A minibinder for GTP cyclohydrolase I FolE

The target is GTP cyclohydrolase I FolE from Fannyhessea vaginae.

Target sequence: MDEQQLQKIQDGVRLILEGLGEDTARSGLLDTPARVARALHEFMQPTRLTNQTIFEKSFNAQCNDIVVVKNIAFSSLCEHHLLPFYGVAHIAYLPSADGHVCGLSKLARIVDKYAHRLQIQEGLTQKIAEAIMDGTHAQGVYVCMDATHTCMSLRGVCKRESTTRTQSTLGVFTNMDKKQEVMRLLFG

Starting binder sequence: SPELDALVERAPTASPSELMDEAVRVARRRGEEEPTPAAAIDGIIALLEIFANSRRGTLRALDEFDR

Computed backbone of the complex, before any changes:
């Protein structure tokens, strides 16, 4: 993000503070536009690696059974309110027929690549599942995301949190028996 | 807020999910103690900083693992 883009974000934050009736000249808020712009810039920084590069290294484990990876941490921003949601992703995939598997760090990288954008949770869940299936040539992918949505009001920071689970199911896991097997491995 | 600032400093090295949960709890408690727009904005900024710093720590850990 270049300096002009950062300045645009700072100006926008200043306008929001003014619209809320805050004195943007007081010492507590002088640095606020710059702090928000830098935090958003870092949080939203795009991953430079392509999906092909992320998944390029695989290893032949001759694995013909479901691979499960749990508790991949993530955070994201909701496009409706620009407020964070965060939690964990759980991933199951059935490797391609040749039995190649990807490293666990590669799944974490895909989650990070897609999470740091404005979006809704269901869309994020779907995009991660599609990226894994395309990049690993998996016969099936299941992704579940459990997230807490931060809920704040302009009267104060304190608000009720909600917990939302979303899922995306691709390939052979759309078969009910296979999906139940995945559910038992992840949650049973 | 000193408590939220301390969490921002921990974010690169702490467990992401535990840190995020703690940050939200602290922000909620402060909002109950000071229910003003200023406190809400301070809480949102701190959460964004904590999440950004936690991401930086996660990316560094992944880079080190892959080396």
């Amino acid at each position: 993000m270049d300096e002009q883009q950062l300045q645009k974000i700072q100006d926008g934050v200043r306008l929001i503070l003014e619209g809320l009736g805050e004195d943007t000249a007081r010492s507590g808020l002088l640095d606020t536009p710059a702090r928000v712009a830098r935090a958003l810039h870092e949080f939203m920084q795009p991953t430079r690696l392509t999906n092909q590069t992320i998944f390029e290294k695989s290893f032949n484990a001759q694995c013909n059974d479901i691979v499960v990876v749990k508790n991949i941490a993530f955070s994201s921003l909701c496009e409706h309110h620009l407020l964070p949601f965060y939690g964990v992703a759980h991933i199951a995939y059935l490797p391609s027929a040749d039995g190649h598997v990807c490293g666990l760090s590669k799944l974490a990288r895909i989650v990070d690549k897609y999470a740091h954008r404005l979006q809704i949770q269901e869309g994020l869940t779907q995009k991660i599942a599609e990226a894994i299936m395309d990049g690993t040539h998996a016969q099936g992918v299941y992704v579940c995301m459990d997230a807490t949505h931060t809920c704040m009001s302009l009267r104060g920071v304190c608000k009720r949190e909600s917990t939302t689970r979303t899922q995306s199911t691709l390939g052979v896991f759309t078969n009910m028996d296979k999906k139940q097997e995945v559910m038992r491995l992840l949650f049973g | 807020s000193p408590e939220l600032d301390a969490l921002v400093e921990r974010a690169p090295t702490a467990s992401p999910s535990e840190l995020m949960d703690e940050a939200v709890r602290v922000a909620r408690r402060r909002g109950e103690e000071e229910p003003t727009p200023a406190a809400a904005i301070d809480g949102i900024i701190a959460l964004l900083e904590i999440f950004a710093n936690s991401r930086r720590g996660t990316l560094r850990a992944l880079d080190e693992f892959d080396r």

All structures and effects on binding described here come from computation, not from measurement.

Round 1 changes the binder's aspartate 63 to asparagine, which is predicted to be tolerated. The salt bridge to target Arg109 becomes a hydrogen bond to the same residue, so a neutral polar group seems to suffice. With nothing gained, the starting design remains the current lead.

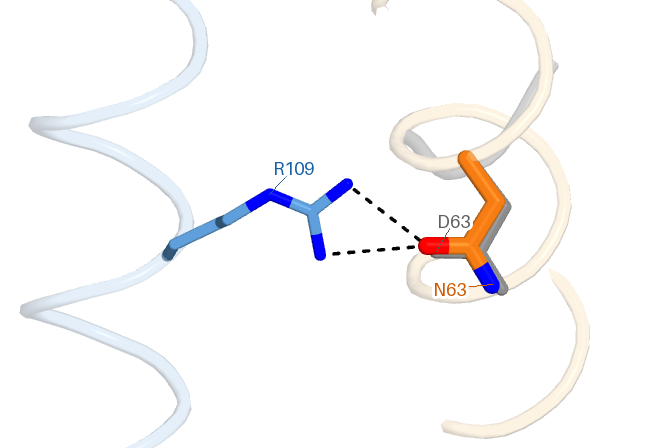
Aspartate 63 to asparagine beside target Arg109, with the old side chain in gray, the new one in orange and the target in blue. Each close-up shows one of several predicted models, with close polar atoms joined by dashes; only those that persist from model to model count as bonds in the text.

Round 2 changes alanine 40 to threonine and arginine 55 to tyrosine. The variant is expected to be a far weaker binder and is dropped. In the current lead, Ala40 touches target Leu154, while Arg55 pairs with target Asp112 and hydrogen bonds to the target backbone at Glu42, Phe43 and Gln45. Tyrosine could hardly reproduce that network, but the variant cannot be placed reliably on the target, and the two effects cannot be separated.

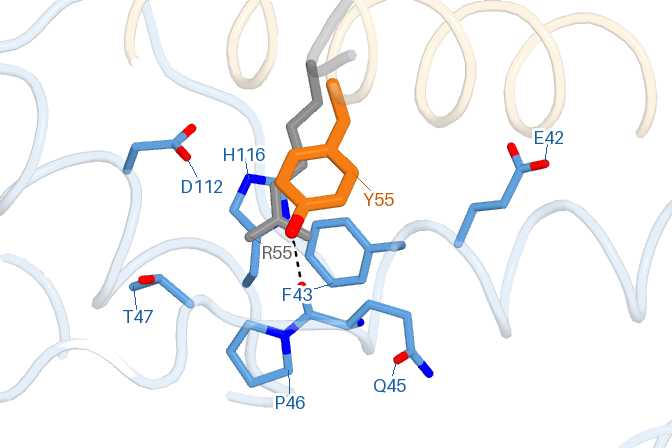
Arginine 55 to tyrosine, with target Glu42, Phe43, Gln45, Asp112 and His116.

In round 3, aspartate 21 to tyrosine and isoleucine 44 to valine are together predicted to weaken binding. Binder Asp21 hydrogen bonds to target Tyr86 and rests against it, whereas tyrosine only grazes it. The shorter valine likewise nearly loses touch with target Leu83. Either loss could matter, and neither change is kept.

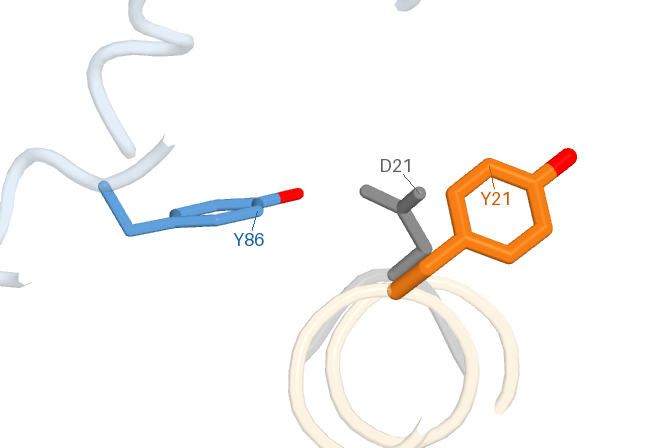
Aspartate 21 to tyrosine next to target Tyr86.

Round 4 pairs methionine 20 to isoleucine with alanine 38 to asparagine, a combination predicted to be damaging. Isoleucine keeps methionine's contact with target Tyr86 but not with Ser75. Position 38 trades a backbone hydrogen bond to target Glu22 for a hydrogen bond to target Arg26. Binder Pro16 and Leu48 also lose their packing, which suggests a looser fit overall. The current lead stands.

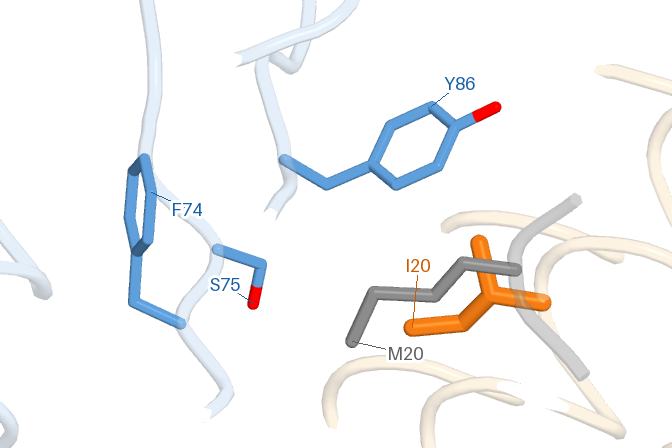
Methionine 20 to isoleucine near target Phe74, Ser75 and Tyr86.

Round 5 changes arginine 28 to glutamate and leucine 62 to aspartate. This is predicted to weaken binding greatly, and both are discarded. No dependable model of the complex emerges, so only the old contacts offer clues. Binder Arg28 forms a salt bridge with target Glu161, which glutamate might repel. Binder Leu62 nestles against target Ser105, Ala108 and Arg109, where a short, charged side chain may pack poorly.

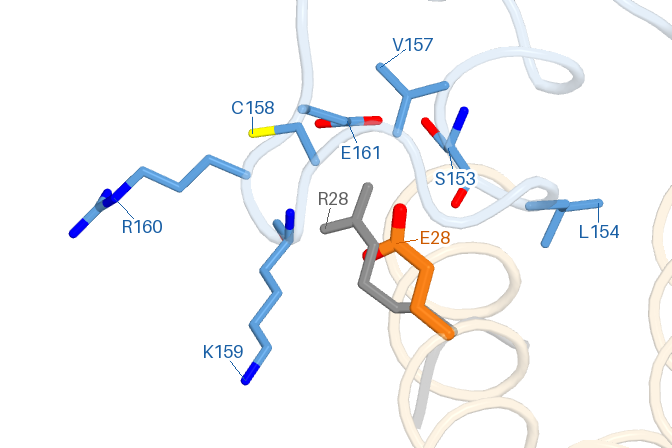
Arginine 28 to glutamate, with target Ser153, Leu154, Cys158 and Glu161.

Round 6, phenylalanine 51 to methionine, is predicted to be advantageous, and this variant becomes the current lead. Both side chains, on the binder's third helix, contact target Phe43, Ser75 and Pro84, but methionine reaches target Leu77 in place of Tyr86. A flexible hydrophobic chain may fit this pocket better than a rigid ring. Other contacts shift too: binder Leu47 meets target Thr150, and binder Arg55 takes over from Ala52 against target Phe43.

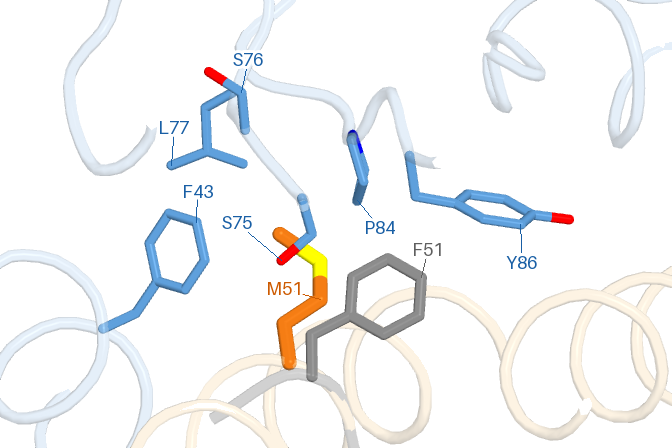
Phenylalanine 51 to methionine among target Phe43, Ser75, Leu77, Pro84 and Tyr86.

Round 7 changes arginine 55 to asparagine, which is predicted to be severely damaging and is not kept. Asparagine still hydrogen bonds to target His116, but the salt bridge to target Asp112 and the bonds to the target backbone disappear. Because this change comes alone, it shows how much depends on Arg55, probably through its reach, its positive charge and its ability to donate hydrogen bonds in several directions.

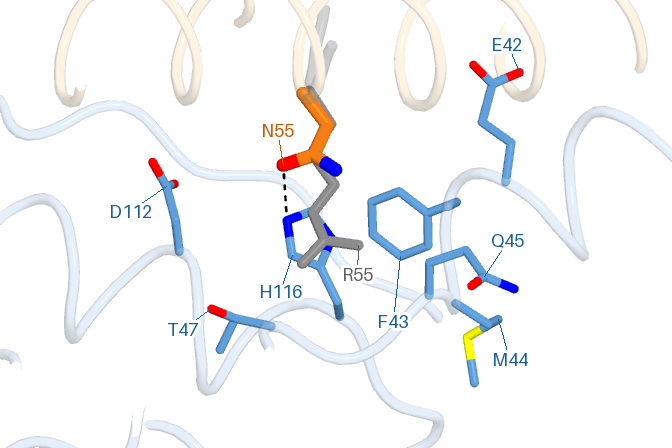
Arginine 55 to asparagine, with target Glu42, Phe43, Gln45, Asp112 and His116.

In round 8, alanine 38 to leucine is predicted to leave binding about the same. The backbone hydrogen bond to target Glu22 gives way to a hydrophobic contact with target Leu29, perhaps an even trade. The current lead keeps its alanine.

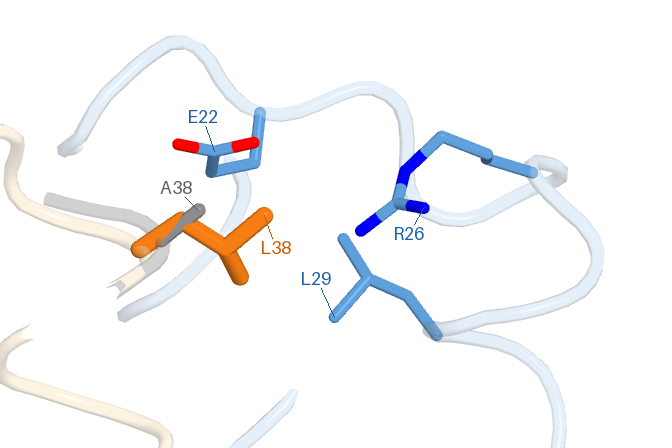
Alanine 38 to leucine near target Glu22, Arg26 and Leu29.

Round 9 combines arginine 28 to glutamine with alanine 38 to glycine, and the pair is predicted to be tolerated. In the current lead, Arg28 hydrogen bonds to the backbone of target Ser153, and glutamine does the same. Glycine preserves the bond to target Glu22, which uses the binder's backbone and needs no side chain. Neither change is carried forward.

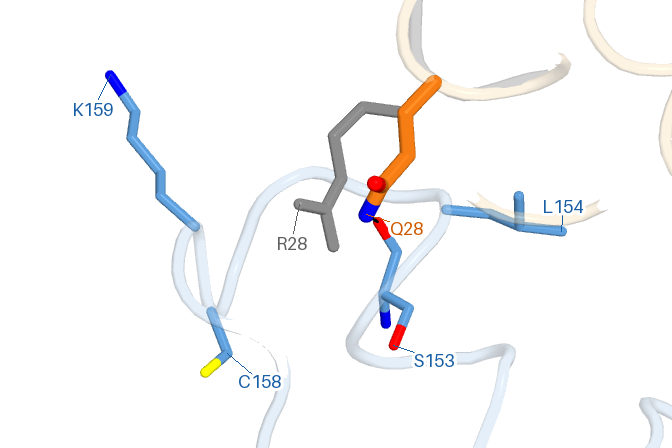
Arginine 28 to glutamine beside target Ser153 and Leu154.

Round 10 changes methionine 20 to tryptophan, and the result is expected to be neither a stronger nor a weaker binder. The large ring retains target Tyr86 and adds target Ser75 and Pro84. However, binder Asp21 loses its packing against Tyr86, and binder Met51 parts from Ser75, so the gains may come at the neighbors' expense. Methionine stays.

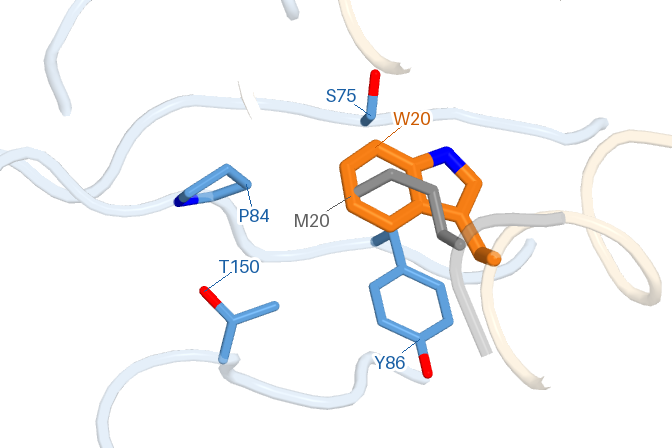
Methionine 20 to tryptophan, with target Ser75, Pro84, Tyr86 and Thr150.

Round 11 tries isoleucine 44 to valine alone. It is predicted to be tolerated, without displacing the current lead. This time valine maintains the contact with target Leu83. That points toward the tyrosine at binder position 21 as the trouble in round 3, although the comparison is imperfect because position 51 has changed since.

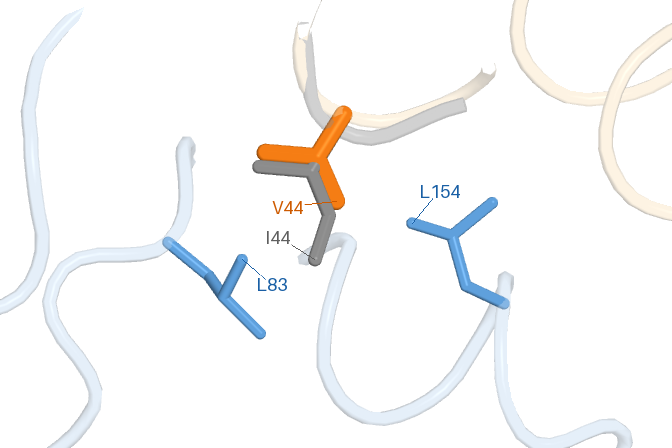
Isoleucine 44 to valine near target Leu83 and Leu154.

Round 12 brings proline 37 to arginine and arginine 55 to aspartate. A much weaker binder is expected, and the pair is set aside. The new Arg37 hydrogen bonds to the backbone of target Leu20, a residue that proline only brushes. Binder Asp55, though, gives up arginine's bonds to the target backbone and puts a negative charge near target Asp112. Given round 7, position 55 is the likelier cause.

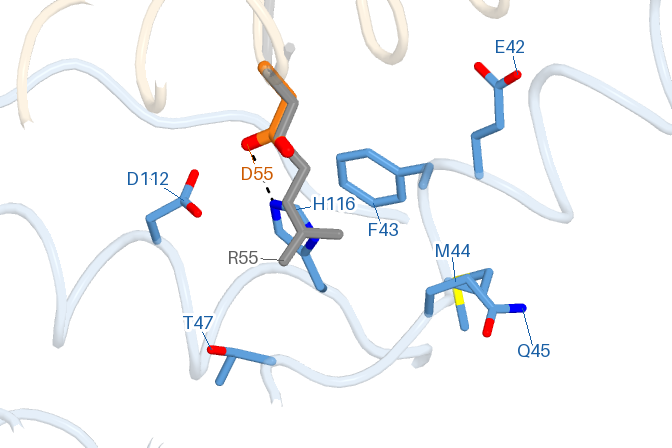
Arginine 55 to aspartate, with target Glu42, Phe43, Gln45, Asp112 and His116.

In round 13, proline 16 to leucine and isoleucine 45 to threonine are predicted to strengthen binding, and both enter the current lead. Leucine extends along a target strand, touching Phe74 as well as Ala73. Threonine stays against target Val36 and exchanges target Thr32 for Arg35, where a small, partly polar side chain may sit comfortably. Binder Pro37, Ala38 and Ala52 gain packing while Val24 and Leu47 lose some. Neither change can be credited alone.

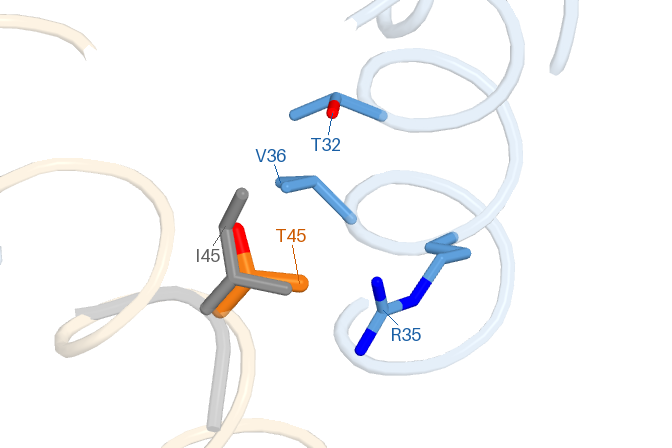
Isoleucine 45 to threonine beside target Thr32, Arg35 and Val36.

Round 14 changes leucine 62 to tyrosine, which is predicted to be damaging. Tyrosine lies against target Arg109 and Asp112, giving up leucine's contacts with target Ser105 and Ala108 and the backbone hydrogen bond to Arg109. Binder Asp63 also loses its salt bridge, and binder Arg55 its bond to target Glu42. The ring seems too bulky for this spot, and leucine is retained.

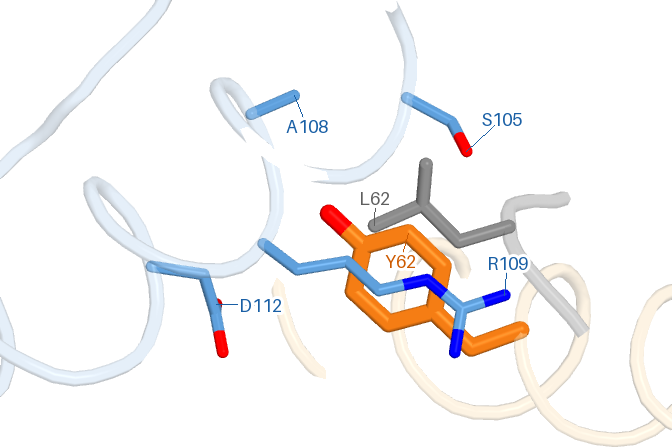
Leucine 62 to tyrosine, with target Ser105, Ala108, Arg109 and Asp112.

Round 15, serine 17 to valine, is predicted to be neutral. Serine only skims target Tyr86, Gly87 and Val88, while valine settles against Gly87. That small contact apparently adds little, and the current lead is unchanged.

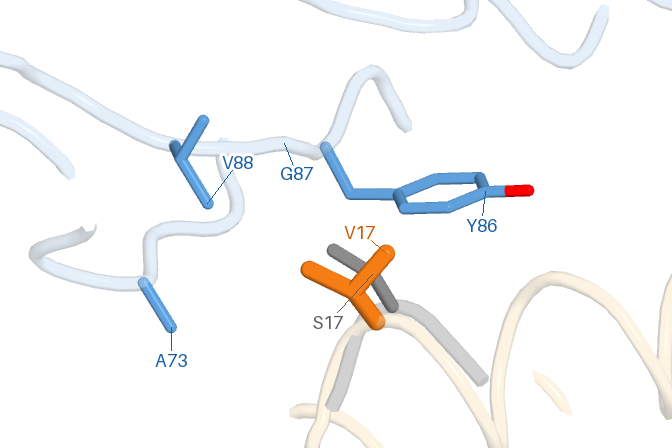
Serine 17 to valine near target Tyr86, Gly87 and Val88.

Round 16 changes leucine 19 to threonine and alanine 27 to isoleucine. The variant is expected to be a stronger binder and becomes the current lead. Position 19 has no lasting target contact in either form, whereas isoleucine rests against target Leu154, which alanine scarcely reaches. Better hydrophobic packing is a plausible reason, though an indirect effect of the threonine cannot be excluded. Binder Leu16 also gains target Ser75, and binder Asp42 replaces Asp5 in a salt bridge to target Arg35.

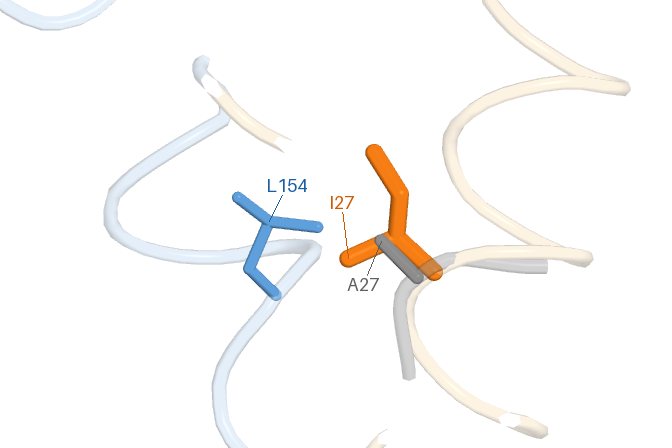
Alanine 27 to isoleucine next to target Leu154.

In round 17, arginine 28 to glutamine and aspartate 42 to glutamate are predicted to be tolerated, and neither is adopted. Glutamine again holds the backbone of target Ser153 and adds a hydrogen bond to target Arg160, while glutamate fails to keep the salt bridge to target Arg35. These effects may cancel, or both may be small.

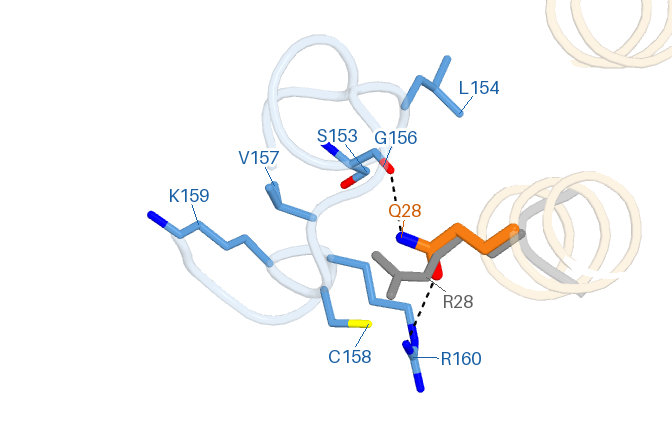
Arginine 28 to glutamine, with target Ser153, Leu154 and Arg160.

Round 18 changes threonine 45 to methionine and arginine 55 to histidine, which together are predicted to weaken binding sharply. Methionine adds contact with target Thr32, although binder Asp42 loses its salt bridge. Histidine hydrogen bonds to target Asp112 and His116 but makes neither arginine's salt bridge nor its bonds to the target backbone. That loss echoes round 7 and probably dominates. Both changes are rejected.

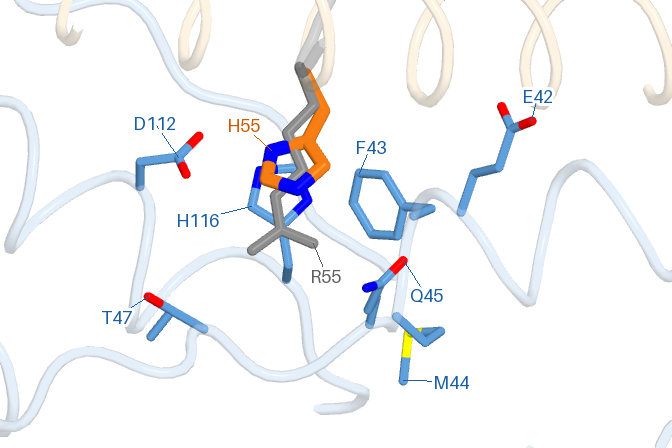
Arginine 55 to histidine, with target Glu42, Phe43, Gln45, Asp112 and His116.

The best design overall comes from round 16 and is expected to be a far stronger binder than the start. It carries proline 16 to leucine, leucine 19 to threonine, alanine 27 to isoleucine, isoleucine 45 to threonine and phenylalanine 51 to methionine.

Its sequence: SPELDALVERAPTASLSETMDEAVRVIRRRGEEEPTPAAAIDGITALLEIMANSRRGTLRALDEFDR

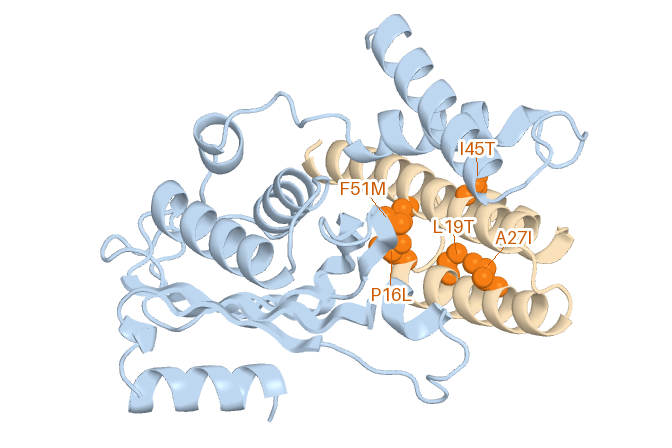
The whole final complex, with the target in pale blue, the binder in pale orange and side chains that differ from the start as orange spheres.

Against this target, the predictions most clearly favor arginine at binder position 55, where it links target Asp112 with the backbone of target Glu42, Phe43 and Gln45. On the same binder helix, they favor non-aromatic hydrophobic side chains at two sites: methionine over phenylalanine at 51, reaching target Leu77, and leucine over tyrosine at 62, against target Ser105, Ala108 and Arg109. On evidence from paired changes only, they also favor leucine at 16 by target Phe74, isoleucine at 27 by target Leu154, and threonine at 45 by target Arg35 and Val36.

The predictions leave more freedom elsewhere in the binder, accepting valine at 17 and 44, tryptophan at 20, glutamine at 28, leucine or glycine at 38, glutamate at 42 and asparagine at 63. They argue against all four replacements tried for Arg55 and, less certainly because each had a partner change, against isoleucine at 20, tyrosine at 21 and acidic residues at 28 or 62. Added contact alone is not enough: the favored designs improve their packing while keeping Arg55 and Leu62 in place.